Editing a nanobody against an Actinomycetes nucleotidyltransferase domain-containing protein

The target is a nucleotidyltransferase domain-containing protein from Actinomycetes.

Target sequence: MERRKARVAEAAALVERVTAWAAGQPATYGLLLVGSYARNTARPESDVDFVLLTTDPDHITVTAFGTPIRLQRWGDVLEHRFRTENGLEFELNTTDPAWARRAKTDPGTRRVVTDGARVLYDPTGDLADLLSALA

Starting nanobody, numbered sequentially along the chain: DVQLQESGGGSVQAGGSLTLSCTASGLDVDLSIMGWYRQAPGKERELIATIFSSGTAFYKDSVQGRFIITRDNTGDNTKSTVTLQMNRLKPEDTAVYYCNTERIFSGPETWGQGTRVTVSS

The two are predicted to dock like this:
């Protein structure tokens, strides 16, 4: 119980740091929280899952947030997995900005959003439009 | 339960300024994101600014540089006041403005009732 509260606070701080980082990048056009934290079903061992819309998915430098663990491609999404100094793991799933349109029609991608998602950074409005369309 | 109250709307001439205010109670301040949406006649509601509990803020491109969102978390960690300073207003900014809050990791959003802003040319 105490461990869960500490982990939630660590995850919240991570979310803000990743959001500030994303907003500072010229090639980023959106950031979405997904997965168990977006659904409020996270456990202490759960990772924090993000989707990052970027025109340069292969030029992501996130070493300031933790140690890289894994890089894995899933179709048009590139998963970057990291561990922070506190042992919290997170995934930055990078893809192109057109992902927001594909998420409206592709069943697997749509489920990522409909299972639970939260808009963190949305300078173009495309993520808010996506969540509204799938509500 | 979270409660929001907006104020500060009204009518101004193009080029003018308005300040909107939203008082929130019943929050978990450290885990809350607050923001402003707007809805112009005949259009969908759009997110225009967000602010974390730390005061870190983000804007839709169409208002970047003209609108400033700030947040004051005074008191007992259950209350916040969020202010939207709107400068160099254009007729296109005419809309009903809604304050919004949500926990980063849970739960439904809470919305204010809306406050109308009219910018005449």
């Amino acid at each position: 119980m105490e461990r869960r509260k500490a982990r939630v606070a660590e995850a919240a701080a991570l979310v803000e740091r990743v959001t500030a980082w994303a907003a500072g990048q010229p090639a980023t056009y959106g950031l979405l929280l997904v997965g168990s934290y977006a659904r409020n079903t996270a456990r202490p061992e759960s990772d924090v899952d993000f989707v990052l819309l970027t025109t340069d998915p292969d030029h992501i430098t996130v070493t300031a947030f933790g140690t890289p663990i894994r890089l894995q491609r899933w179709g048009d999404v590139l998963e970057h997995r990291f561990r922070t100094e506190n042992g919290l793991e997170f995934e930055l799933n990078t893809t192109d900005p057109a992902w927001a349109r594909r998420a409206k029609t592709d069943p697997g991608t749509r489920r990522v959003v409909t299972d639970g998602a939260r808009v963190l950074y949305d300078p173009t409005g495309d993520l808010a439009d996506l969540l509204s369309a799938l509500a | 339960d979270v409660q929001l109250q907006e104020s500060g709307g009204g009518s101004v001439q193009a080029g003018g300024s308005l300040t909107l205010s939203c008082t929130a109670s019943g929050l978990d301040v450290d885990l809350s994101i607050m923001g402003w949406y707007r809805q112009a006649p005949g259009k969908e509601r759009e997110l225009i600014a967000t602010i974390f509990s730390s005061g870190t803020a983000f804007y839709k491109d169409s208002v970047q540089g003209r609108f400033i969102i700030t947040r004051d978390n005074t008191g007992d960690n259950t209350k916040s006041t969020v202010t939207l300073q709107m400068n160099r207003l254009k007729p296109e900014d005419t809309a009903v403005y809604y304050c919004n809050t949500e926990r980063i990791f849970s739960g439904p959003e809470t919305w204010g009732q809306g406050t109308r802003v009219t910018v005449s040319s």

All structures and effects on binding are a prediction model's estimates, presumably reasonable but not measured.

1. What does G107R do in the binder's CDR3 loop, where Gly107 only grazes target Arg118? Prediction: Binding is expected to weaken greatly, and the starting design remains the parent. The variant cannot be placed reliably on the target. Arginine may be too bulky here, or the loop may need glycine's backbone flexibility.

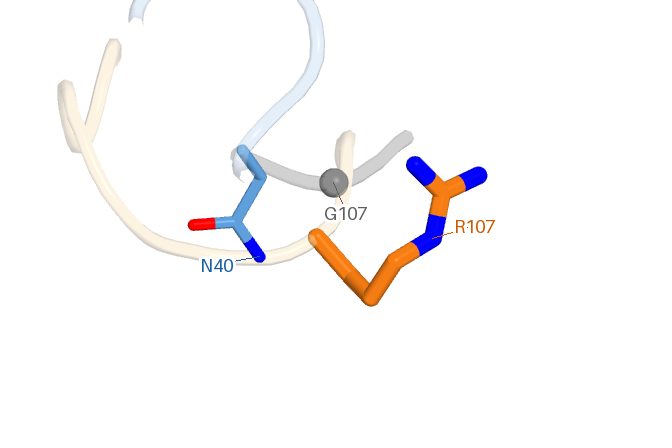
G107R is shown with the old residue in gray, the new side chain in orange and target Asn40 in blue. Dashes in these pictures mark polar contacts in a single prediction; the text follows the consensus of the predictions, so the two can differ.

2. Binder Ile104, in CDR3, rests against target Val15 and forms a backbone hydrogen bond with target Arg118. How does I104S fare? Prediction: The edit is computed to be highly unfavorable and is dropped. No dependable binding arrangement emerges. Serine has the same backbone groups, so the likelier problem is the loss of nonpolar packing.

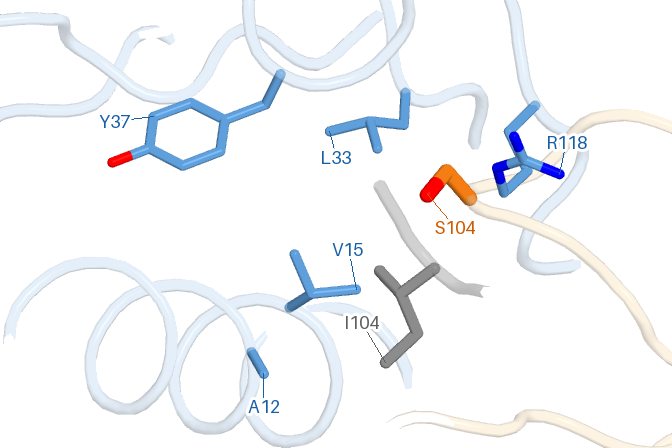
I104S is overlaid on the parent's pose, with target Ala12, Val15 and Arg118.

3. What follows from I33T in CDR1, where binder Ile33 makes only marginal contact with target Leu120? Prediction: Predicted affinity decreases sharply, so the parent stays. The binder's position becomes uncertain. So faint a contact does not explain the result, though isoleucine may support the nanobody's own loops.

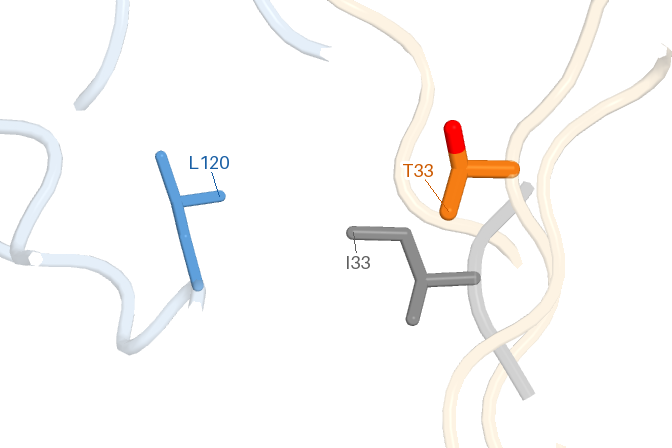
I33T is shown with target Leu120.

4. In CDR2, binder Thr56 hydrogen-bonds to Glu16 on a target helix. What is the effect of T56N? Prediction: The edit is predicted to strengthen binding, and this variant becomes the parent. Asn56 keeps the hydrogen bond and also packs against target Glu16. Its amide reaches farther than threonine's hydroxyl, which may give a closer fit in this version of the loop.

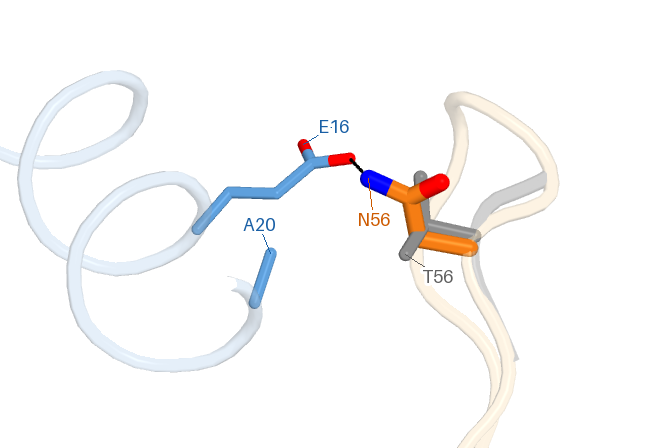
T56N is shown with target Glu16 and Ala20.

5. How does G107S affect the binder, whose Gly107 lies just within reach of target Arg118? Prediction: Serine is predicted to be very harmful, and glycine stays. Ser107 still only brushes Arg118, while binder Ser106 loses its contact with target Asn40. Since small and large replacements both fare poorly, the loop probably depends on a shape that glycine adopts more easily.

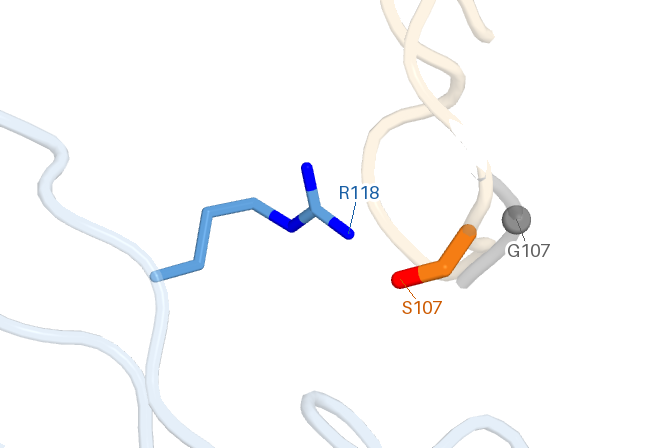
G107S is shown with target Arg118.

6. Binder Ser106, in CDR3, sits against Asn40 in a target loop. What does S106W do? Prediction: It is computed to be strongly unfavorable and is not kept. The model finds no convincing complex, possibly because the large indole ring cannot fit beside that loop.

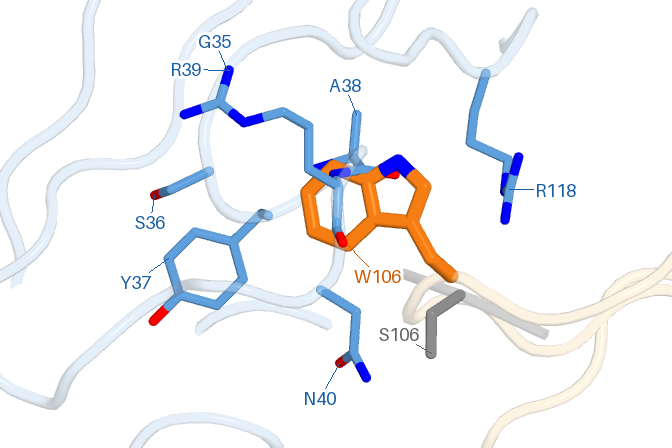
S106W is overlaid on the parent's pose, with target Gly35 through Asn40 and Arg118.

7. Binder Phe105, in CDR3, nestles among target Val8, Ala11, Ala12, Val15, Leu33 and Tyr37. What happens with F105Y? Prediction: Predicted affinity decreases steeply, and Phe105 is retained. The variant has no reliable placement. Tyrosine adds only a hydroxyl, but this largely nonpolar pocket may offer it neither room nor a hydrogen-bond partner.

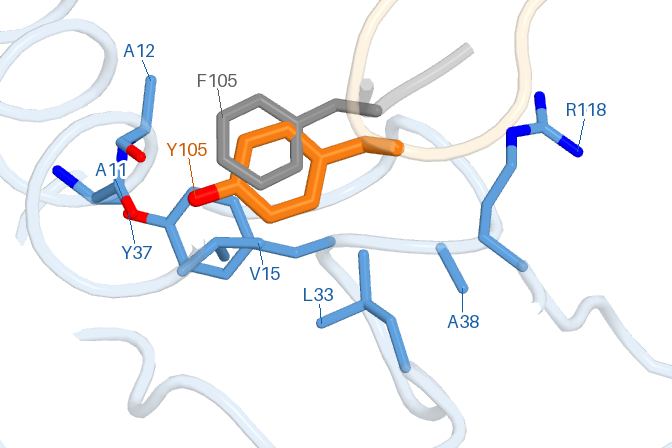
F105Y is overlaid on the parent's pose, with target Ala11, Ala12, Val15, Leu33 and Tyr37.

8. In the parent, Asn56 packs against and hydrogen-bonds to target Glu16, while Ile104 touches target Ala12 and Val15. How does N56S/I104L compare? Prediction: The pair is predicted to weaken binding, and neither edit carries forward. Ser56 keeps both kinds of contact with Glu16, whereas Leu104 holds Ala12 but loses Val15. Leucine's different branching may suit the helix less well, although the edits' effects cannot be separated.

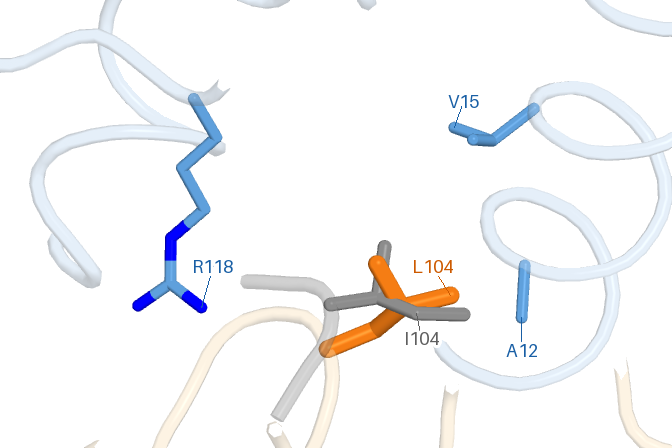
I104L is shown with target Ala12, Val15 and Arg118.

9. Binder Ile33 still only skims target Leu120. What does I33T do now that the parent carries Asn56? Prediction: It is again predicted to be very harmful and is discarded. The complex is once more uncertain, and the contacts offer no explanation. A structural role for this nonpolar side chain would fit both trials.

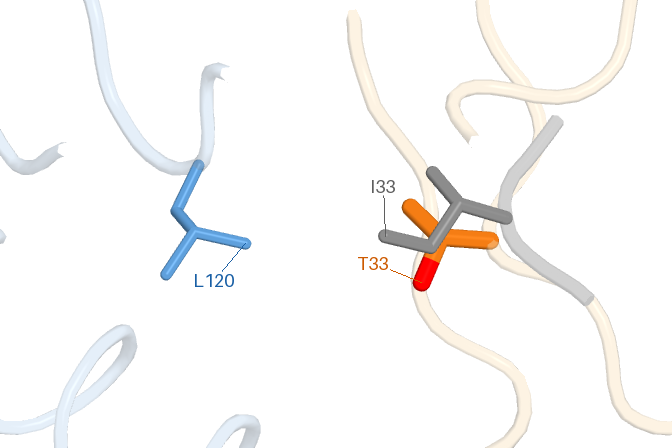
I33T is overlaid on the parent's pose, with target Leu120.

10. What comes of F105Q, given that binder Phe105 fills the pocket between the target's Val8 to Val15 helical stretch, Leu33 and Tyr37? Prediction: The edit is predicted to weaken binding greatly, leaving the parent unchanged. No trustworthy arrangement is found. Glutamine is polar and flexible, and together with the tyrosine result this suggests that the pocket prefers a wholly nonpolar ring.

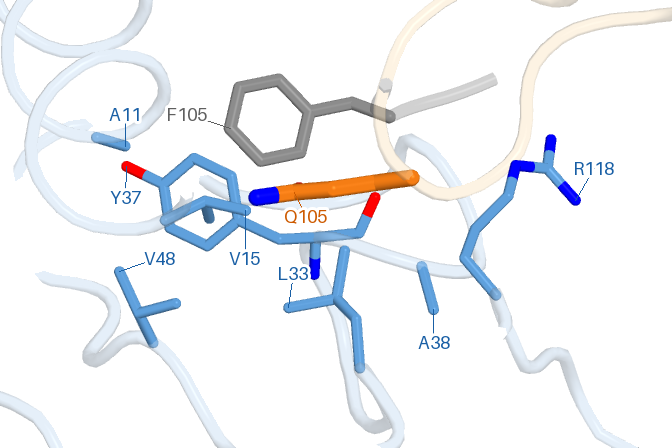
F105Q is overlaid on the parent's pose, with target Ala11, Val15, Leu33 and Tyr37.

11. Binder Phe52, in CDR2, lies across target Val15, Glu16 and Thr19. How does F52I fare? Prediction: It is computed to be highly unfavorable, so Phe52 stays. The model cannot position the variant with confidence. A shorter side chain that branches near the backbone probably cannot cover the helix as the flat ring does.

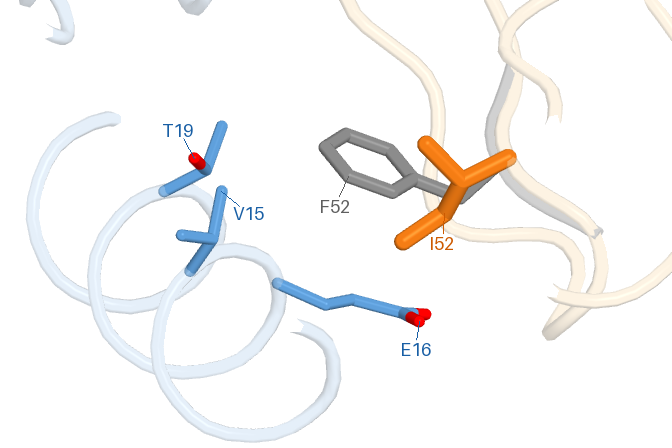
F52I is overlaid on the parent's pose, with target Val15, Glu16 and Thr19.

12. What about F52L, which replaces the same binder ring over target Val15, Glu16 and Thr19? Prediction: Predicted affinity decreases, though less than with isoleucine, and the parent stands. Leu52 keeps Glu16 and Thr19 but loses Val15. Binder Ser53 and Ser54 gain backbone hydrogen bonds to target Glu16, while binder Asn56 loses its bond to that residue. Leucine seems to replace the ring only in part.

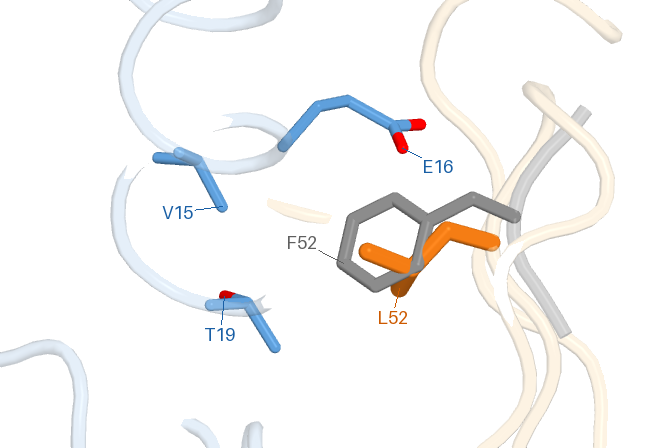
F52L is shown with target Val15, Glu16 and Thr19.

13. Binder Ser54, in CDR2, hydrogen-bonds to target Glu16. What is the effect of S54L? Prediction: The edit is predicted to be helpful and enters the parent. Leu54 packs against target Ala13, Glu16 and Arg17, and the binder backbone from Ser53 to Asn56 now hydrogen-bonds to Glu16. Elsewhere, binder Phe52 loses target Thr19, binder Phe58 loses target Tyr121, and framework Asp61 loses its backbone bond to target Pro123. The added packing and the backbone's hold on the carboxylate apparently outweigh these losses.

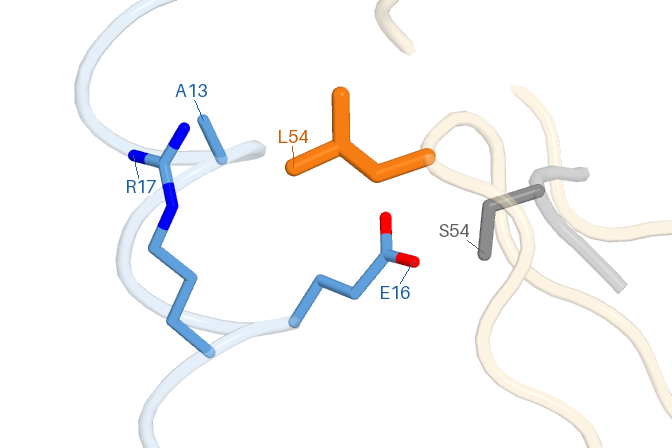
S54L is shown with target Ala13, Glu16 and Arg17.

14. In CDR1, binder Asp30 rests on target Ala9. What does D30N do? Prediction: It is predicted to weaken binding severely, and Asp30 is kept. Asn30 has no stable target contact, the binder shifts, and its Leu54 loses target Ala13 and Arg17. Aspartate and asparagine are similar in size, so charge or hydrogen bonding may help orient the loop. The alanine contact alone does not explain the result.

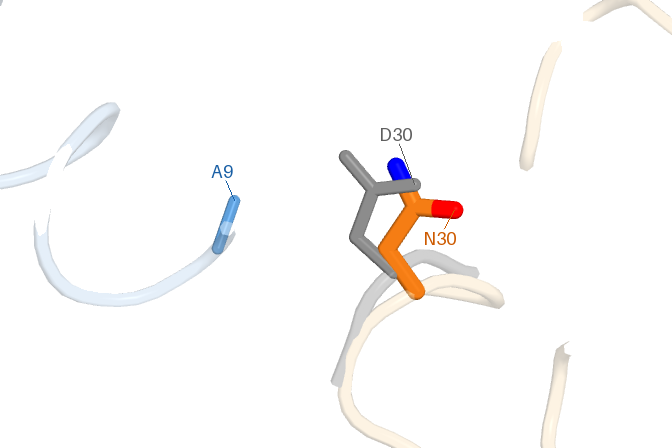
D30N is shown with target Ala9.

15. Binder Leu31, in CDR1, contacts target Val8. Binder Asn56 packs against target Glu16 and Ala20, bonding to Glu16 through both backbone and side chain. How does L31V/N56T fare? Prediction: The pair is computed to be favorable, and both edits are kept. Val31 only grazes target Val8 and Ala12, while Thr56 preserves asparagine's contacts. Binder Phe58 regains target Tyr121, and binder Leu54 loses target Arg17. The nanobody may settle better along the helix, but neither edit can be credited alone.

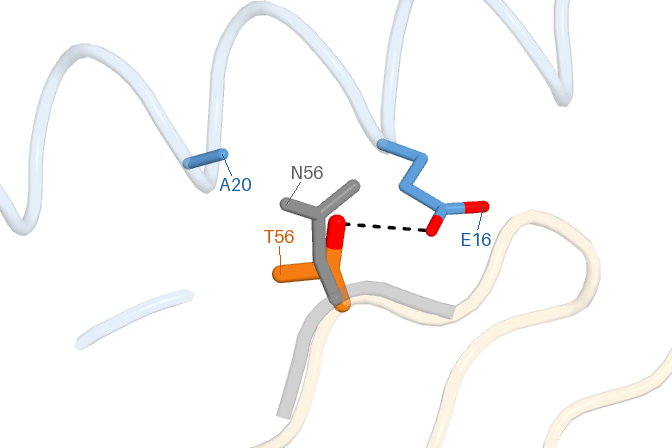
N56T is shown with target Glu16 and Ala20.

The best design comes from trial 15, with a confidently modelled interface and much higher predicted affinity than the start. Because position 56 returns to threonine, its net edits are L31V/S54L.

Final sequence: DVQLQESGGGSVQAGGSLTLSCTASGLDVDVSIMGWYRQAPGKERELIATIFSLGTAFYKDSVQGRFIITRDNTGDNTKSTVTLQMNRLKPEDTAVYYCNTERIFSGPETWGQGTRVTVSS

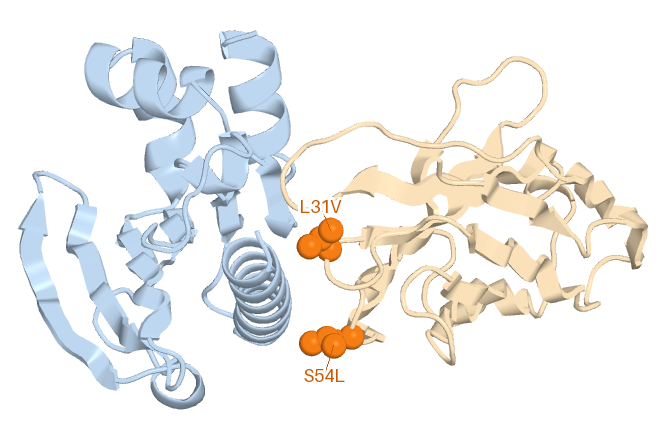
The whole final complex shows the target in pale blue and the binder in pale orange, with the L31V/S54L side chains as orange spheres.

The predictions favor a binder that grips the target helix running from Val8 to Ala23 with both CDR3 and CDR2. In CDR3, they favor phenylalanine at 105 for the nonpolar pocket and isoleucine at 104 against target Val15. Target Arg118 is held by a salt bridge from binder Glu102 and backbone bonds from binder Arg103 and Ile104, although positions 102 and 103 are not varied.

In CDR2, the favored pattern is an aromatic ring at 52, leucine at 54, and backbone hydrogen bonds from positions 53 to 56 to target Glu16. Threonine or asparagine at 56 adds a side-chain bond, and which is preferable may depend on the surrounding residues. Binder Phe58, also not varied, extends the packing to target Thr19, Ala23 and Tyr121.

On the binder, the predictions disfavor polar groups at 104 and 105, great bulk at 106, and branched aliphatic side chains at 52. They also favor keeping Asp30, Ile33 and Gly107, which appear to matter far more than their light target contacts suggest.